The target is a Type I restriction enzyme R protein N-terminal domain-containing protein from leotiomyceta.

Target sequence: MLILSELVQFVENDSTREDSVKAMASGILNNYFPVANGYTVASKQNRNNNLADFIILRIQRRFPGDRVIVDHIFVEAKRASEKLQASLEQLENALEHANTQFGRCWAIIIHGTDFKFYEYHQNRTEHARLLPWGPPNQSQLQNSFHARNDSVEVEWMLRHMAQNDTPPAR

Starting minibinder: NLEDRLDDLEFELEYYRKHLKDLARERYGRGNVDIDDLLNSDDEDIRYYARFYFFLEDLYAEAARRARREARQ

Predicted structure:
């Protein structure tokens, strides 16, 4: 929670610049998905000519001498004024070509300080692949959280993704 | 601002309405179903998207009420 508060200041100091949002996103993502835990936060990644602002890569070991690098999370990080439709289209286009073990990975849209969390299920029909999700046992279904005001929820969501290689099968 | 928020919520409502129609077509063979009826669907995913859709409607209604109040000042 303290690290979230410190990194959110990048955007609070300049909420209109996309570079501030990307700097905040990079810091937050590297904190929760560090190299020491087998992750790589890779910026400006391409999947079949579709760019994602970040892809978090994960090293997966199945047996001695077998290493696979898979796409763990796709992230779009835009300024607060960006239209959700544009970001969601960019995210879906990149996700269509995700390198996953079971056809499932995580996704996040960051607009300013707002985090929207998704599961991606490649094997579902076109308009049902991207599933909004949030913490369990909420009185309301919510997938969107403010990194300062809802920092507990954002941290829980990020730690949950770090603890689970894929979304559950649906 | 509230106008941008309302625009995004309108987009999301249409986006998830299309998801629900696609899920209903896949599950029941037709997509022309009343979304209210999908809250009681026997399919867990359809129930989830229907609940999410009505949550978004509540958010839209609240944002719209706030926009009307601010326009009156």
């Amino acid at each position: 929670m303290l690290i979230l508060s410190e990194l959110v200041q990048f955007v609070e100091n300049d909420s209109t610049r996309e570079d501030s949002v990307k700097a905040m996103a990079s810091g937050i993502l590297n904190n929760y998905f560090p190299v020491a835990n087998g992750y790589t936060v890779a910026s400006k990644q391409n999947r079949n000519n579709n760019l994602a602002d970040f892809i978090i890569l994960r090293i997966q070991r199945r047996f001695p001498g077998d290493r696979v690098i898979v796409d763990h999370i796709f992230v779009e990080a835009k300024r607060a004024s960006e239209k959700l439709q544009a970001s969601l289209e960019q995210l879906e286009n990149a996700l269509e070509h995700a390198n996953t073990q079971f056809g499932r990975c995580w996704a996040i849209i960051i607009h300013g300080t707002d985090f929207k969390f998704y599961e991606y299920h490649q094997n579902r029909t076109e308009h049902a692949r991207l599933l909004p999700w949030g913490p369990p046992n909420q009185s309301q279904l919510q997938n969107s959280f403010h990194a300062r005001n809802d920092s507990v929820e954002v941290e829980w969501m990020l730690r949950h993704m770090a603890q689970n290689d894929t979304p559950p099968a649906r | 601002n509230l106008e941008d928020r309302l625009d995004d919520l309108e987009f999301e409502l249409e986006y998830y309405r299309k998801h629900l129609k696609d899920l209903a077509r896949e599950r029941y063979g037709r997509g022309n179903v009343d979304i209210d009826d999908l809250l009681n669907s026997d399919d867990e995913d359809i129930r989830y998207y229907a609940r999410f859709y009505f949550f978004l409607e509540d958010l839209y209604a609240e944002a719209a009420r706030r926009a009307r109040r601010e326009a009156r000042q």

All structures and binding effects described here are computed estimates, and confirming them would take experiments.

The first step combined Y15H and Y48F in the binder and was predicted to impair binding severely. Y15 had hydrogen-bonded to target E92, while Y48 had rested against target L131, P132 and L141 and bonded to the P132 backbone. The variant could not be placed reliably on the target. Losing the tyrosine hydroxyls may have mattered, but neither mutation could be blamed individually.

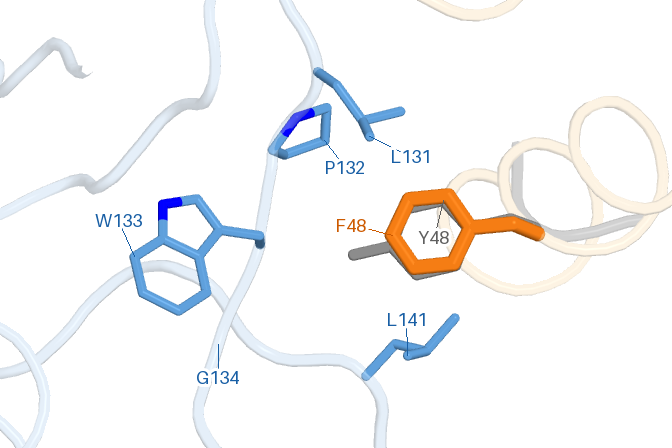
Y48F near target L131, P132 and L141, with the variant laid onto the earlier pose, the old side chain in gray, the new one in orange and target residues in blue. These views use one predicted model apiece and draw its polar contacts as dashes; only those that persist from model to model count as bonds in the text.

Pairing L23F with F54V was computed to be favorable. On binder helix 1, L23 had only grazed target A128, whereas F23 lay against target R124 and R170. Position 54, on helix 3, made no lasting contact either way. The binder also shifted, bringing Y15 against target H127 and A128 while D45 lost its salt bridge to target R124. An aromatic ring can pack well against arginines, making F23 the likelier contributor, though it was not tested alone. Both mutations entered the working design.

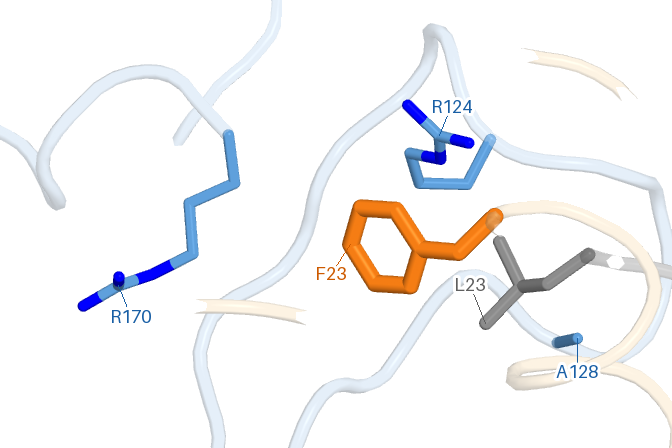
L23F with target R124, A128 and R170.

The predicted effect of E26Y was strongly negative. Binder E26 had formed a salt bridge with target R124, and the tyrosine found no stable partner. Nearby, binder D22 lost its bond to the target T125 backbone, and F23 lost contact with target R170. The acid probably helped secure this end of the helix.

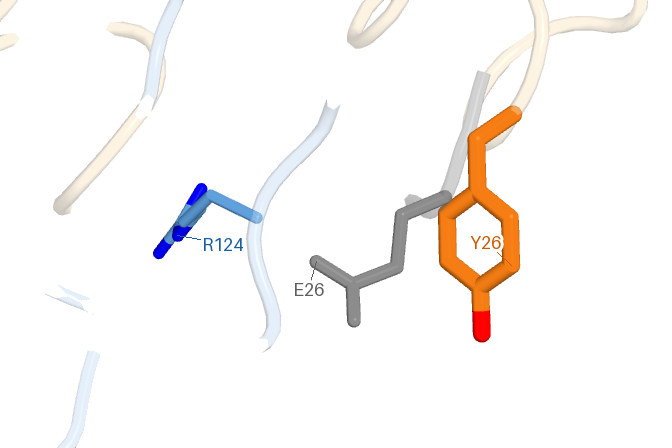
E26Y beside target R124.

With Y49E, the design was predicted to bind far worse. Binder Y49 had contacted target L131, P132 and R170, also hydrogen-bonding to the arginine, and the variant had no dependable modelled position. Although glutamate can pair with arginine, it presumably could not replace a ring covering leucine and proline.

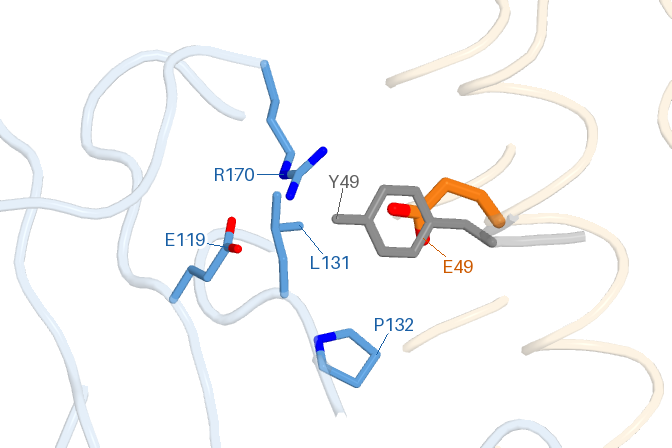
Y49E, laid onto the earlier pose, with target E119, L131, P132 and R170.

Y48A was computed to be highly unfavorable. In the working design, Y48 leaned on target L141, and with alanine there the binder's placement became uncertain. A methyl group was probably too small to fill the space left by the ring.

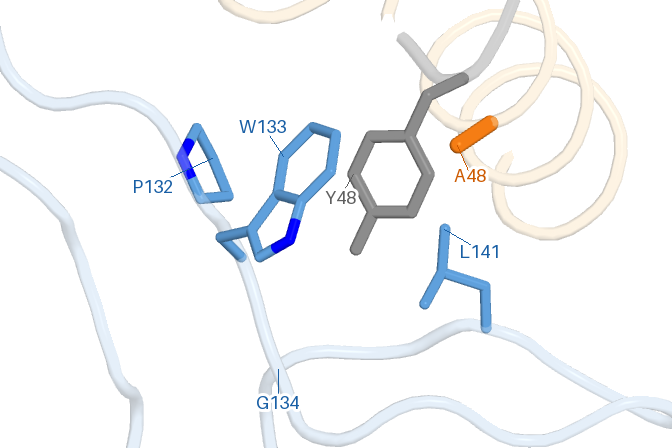
Y48A with target P132, W133, G134 and L141.

The next step, Y49V, was predicted to impair binding. Valine only brushed target L131 and lost the tyrosine's contacts with target P132 and R170. On the binder's first helix, Y15 left the target's H127–R129 loop as K18 and H19 met H127. Taken with Y49E, this suggested that position 49 needed the reach of tyrosine as well as a nonpolar surface.

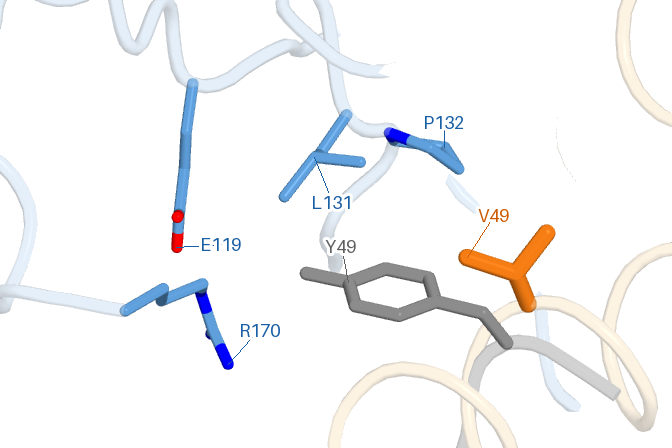
Y49V with target E119, L131, P132 and R170.

Together, D8Q and K18Y had a negative predicted effect. Binder Q8 still touched target L84 but lacked the aspartate's hydrogen bond to its backbone. Y18 settled against target T125 and A128, which the lysine had hardly reached. Elsewhere, binder D7 lost its salt bridge to target K83, and Y15 its hydrogen bond to target E92. These polar losses may have outweighed the new packing, though the roles of the two mutations could not be separated.

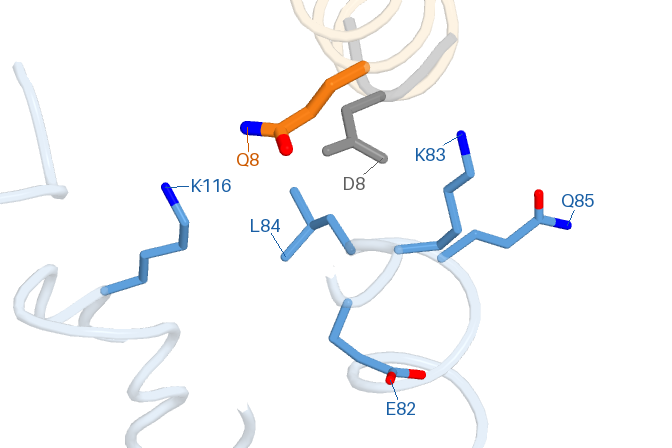
D8Q with target K83, L84 and Q85.

A design carrying R51L was predicted to bind much worse. Both side chains contacted target L141, so the local packing offered no explanation. Binder Y15 again gave up the target's H127–R129 loop while K18 and H19 engaged H127, hinting at a wider change in how the binder sat.

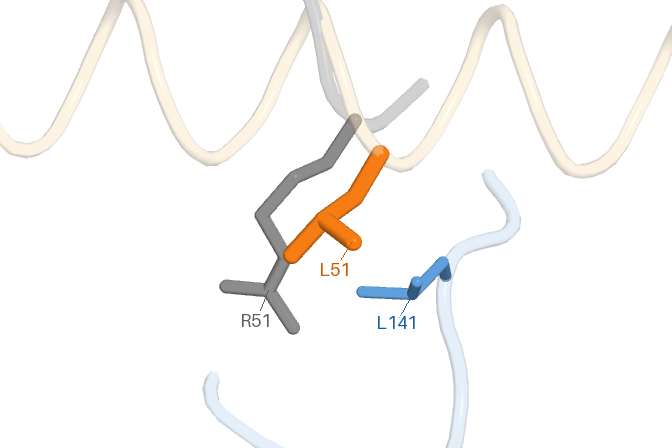
R51L beside target L141.

R27P was computed to be strongly unfavorable. It removed a positive charge that had sat near target R124, but the proline made no lasting contact. Binder E26 also lost its salt bridge to R124, and D22 its bond to the target T125 backbone. Proline lacks the backbone NH that helices use for hydrogen bonding, so local distortion plausibly cost more than any relief from repulsion.

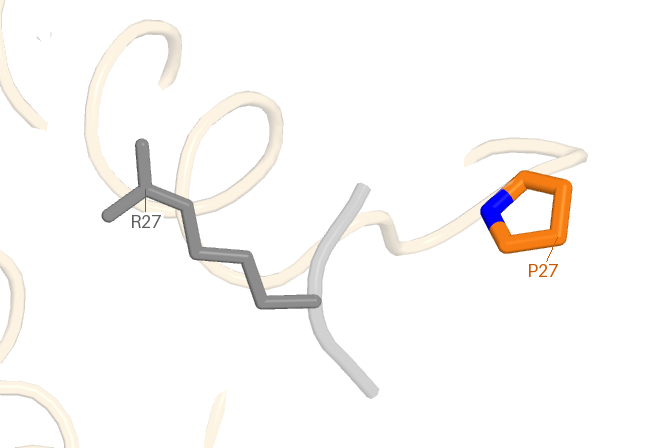
R27P, with the old binder laid onto the new pose and no target residue close enough to be drawn.

For F55Y, the predicted effect was large and negative. On binder helix 3, F55 had touched target Q140, and tyrosine extended that contact to L141 and Q142. Yet binder Y15 lost its hold on the target's H127–R129 loop. Accommodating the hydroxyl may have disturbed the fit elsewhere, so extra local contact was no guarantee of a better design.

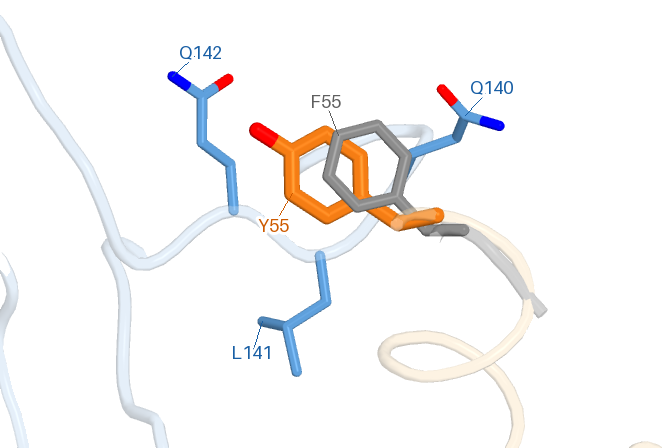
F55Y with target Q140, L141 and Q142.

D8N was predicted to impair binding. Asparagine kept both the packing against target L84 and the bond to its backbone, so those contacts did not explain the result. The two side chains have nearly the same shape, which suggested that the negative charge was useful, perhaps because target K83 lay nearby.

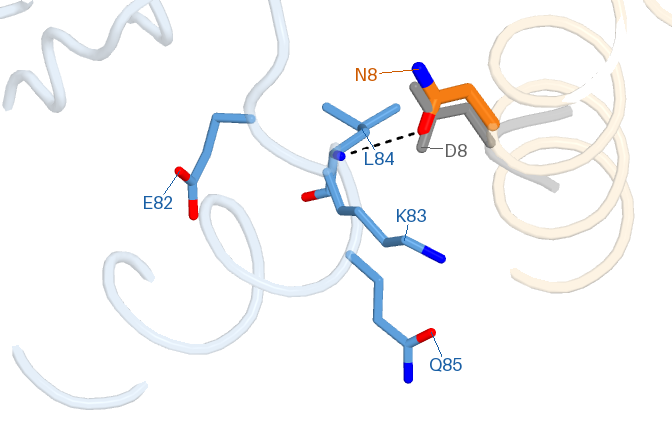
D8N with target E82, K83, L84 and Q85.

F55M was predicted to improve binding. Methionine lay against target Q142 where phenylalanine had met Q140, and binder D45 gained contact with target R170. Y15 kept the loop contacts that it had lost with F55Y. A flexible side chain may have fitted this edge of the site more easily than either rigid ring. M55 joined the working design.

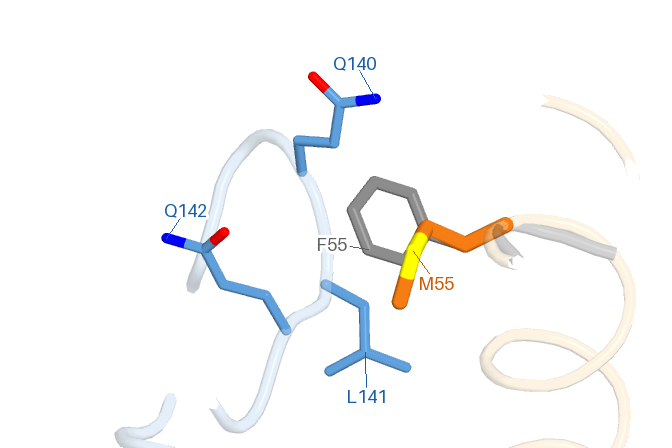
F55M with target Q140, L141 and Q142.

The combination of Y16R and Y48F was computed to be very unfavorable. Binder R16 preserved the contact with target P132 and added a hydrogen bond to target N143. F48 stayed against target L141 but could not make the tyrosine's bond to the target G134 backbone. Y48F had now appeared in two poorly performing pairs, which pointed toward the hydroxyl without isolating it.

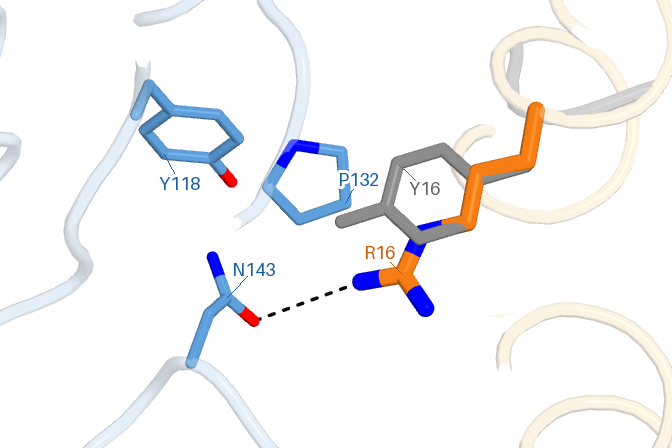
Y16R with target Y118, P132 and N143.

With E12S, the binder was predicted to bind far worse. Glutamate had rested against target L84, which serine scarcely reached, and neighboring binder F11 lost its own contact with that leucine. The carbon stretch of the glutamate side chain seemed to provide useful packing despite its charged tip.

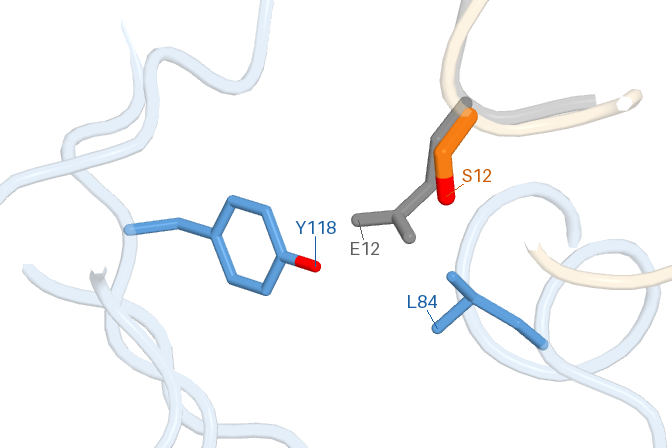
E12S with target L84 and Y118.

The predicted effect of H19I was positive. Binder H19 had hydrogen-bonded to the backbone of target A128 and L130 while touching A128 and L131. Isoleucine gave up those bonds and kept the packing, suggesting that a nonpolar side chain suited this alanine and leucine patch. Binder E12 also gained a salt bridge to target K116 and M55 reached target Q140, although Y49 no longer packed against target R170. I19 was carried forward.

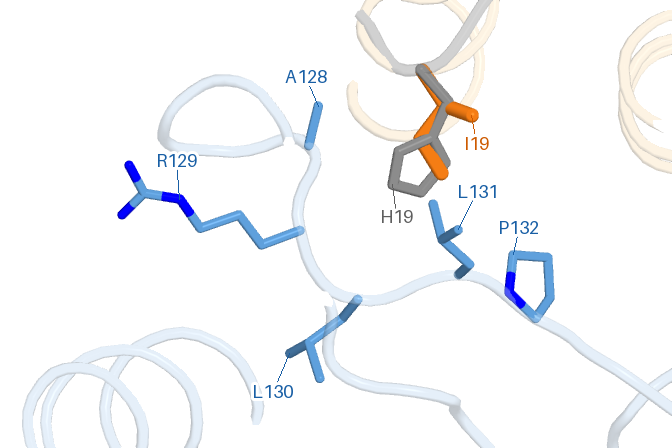
H19I with target A128, L130 and L131.

Y16E with F23Y left predicted binding essentially unchanged. Binder E16 retained little of the tyrosine's contact with target P132. Y23 kept the ring's contacts with target R124, L131 and R170 and bonded to the R170 backbone, while binder Y49 lost its hydrogen bond to that arginine. Gains and losses may have cancelled, or both mutations may have mattered little. Neither was kept.

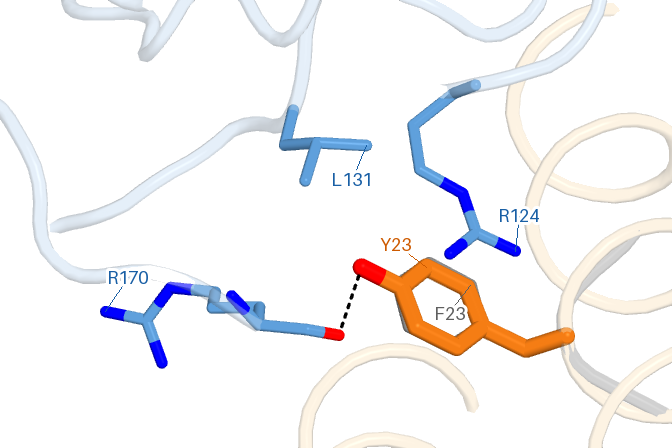
F23Y with target R124, L131 and R170.

E12Q was computed to be about neutral. Glutamine maintained the contact with target L84 but lost the salt bridge to target K116. Set beside E12S, this implied that length mattered more than charge at binder position 12. The working design retained E12.

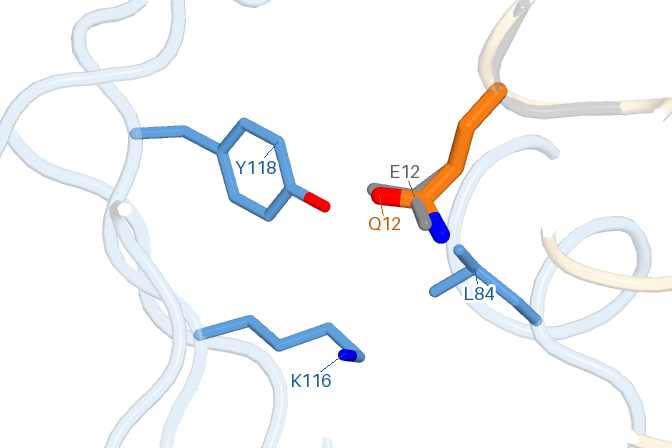
E12Q with target L84, K116 and Y118.

The best design overall carried L23F, F54V, F55M and H19I. It was predicted to bind far better than the starting design, with a confidently modelled interface.

Final sequence: NLEDRLDDLEFELEYYRKILKDFARERYGRGNVDIDDLLNSDDEDIRYYARFYVMLEDLYAEAARRARREARQ

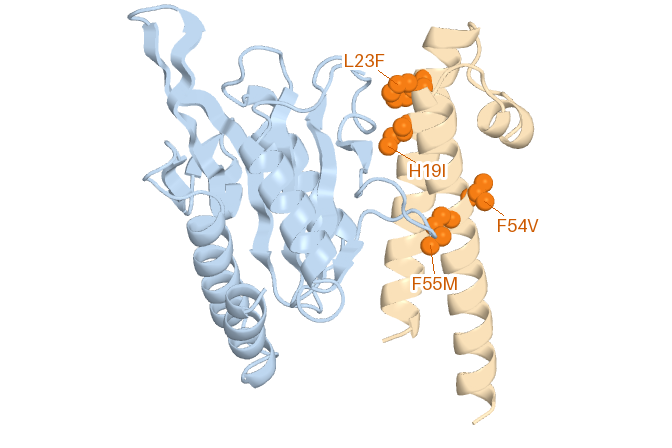
The whole final complex, with the target in pale blue, the binder in pale orange and side chains that differ from the start as orange spheres.

For this target, the predictions favored a nonpolar and aromatic center flanked by acidic residues. At one end of binder helix 1, D4 and D7 paired with target K83, while D8, F11 and a long side chain at position 12, glutamate or glutamine, covered target L84. Binder Y15 linked target E92 to the H127–L130 stretch. Farther along, the preferred design had isoleucine at 19 against target A128 and L131, an aromatic ring at 23 against target R124 and R170, and acids at 22 and 26 for R124. On binder helix 3, tyrosines at 48 and 49, together with R51 and F52, covered the target surface around L131, P132 and L141, and flexible methionine was the best option tried at 55.

The predictions argued against shrinking binder residues 12, 48 or 49, removing the negative charge at 8 or 26, replacing R51 with leucine, or placing proline at 27 or tyrosine at 55. Variants in which binder Y15 lost contact with target H127 were consistently predicted to bind worse, even when they gained contacts elsewhere.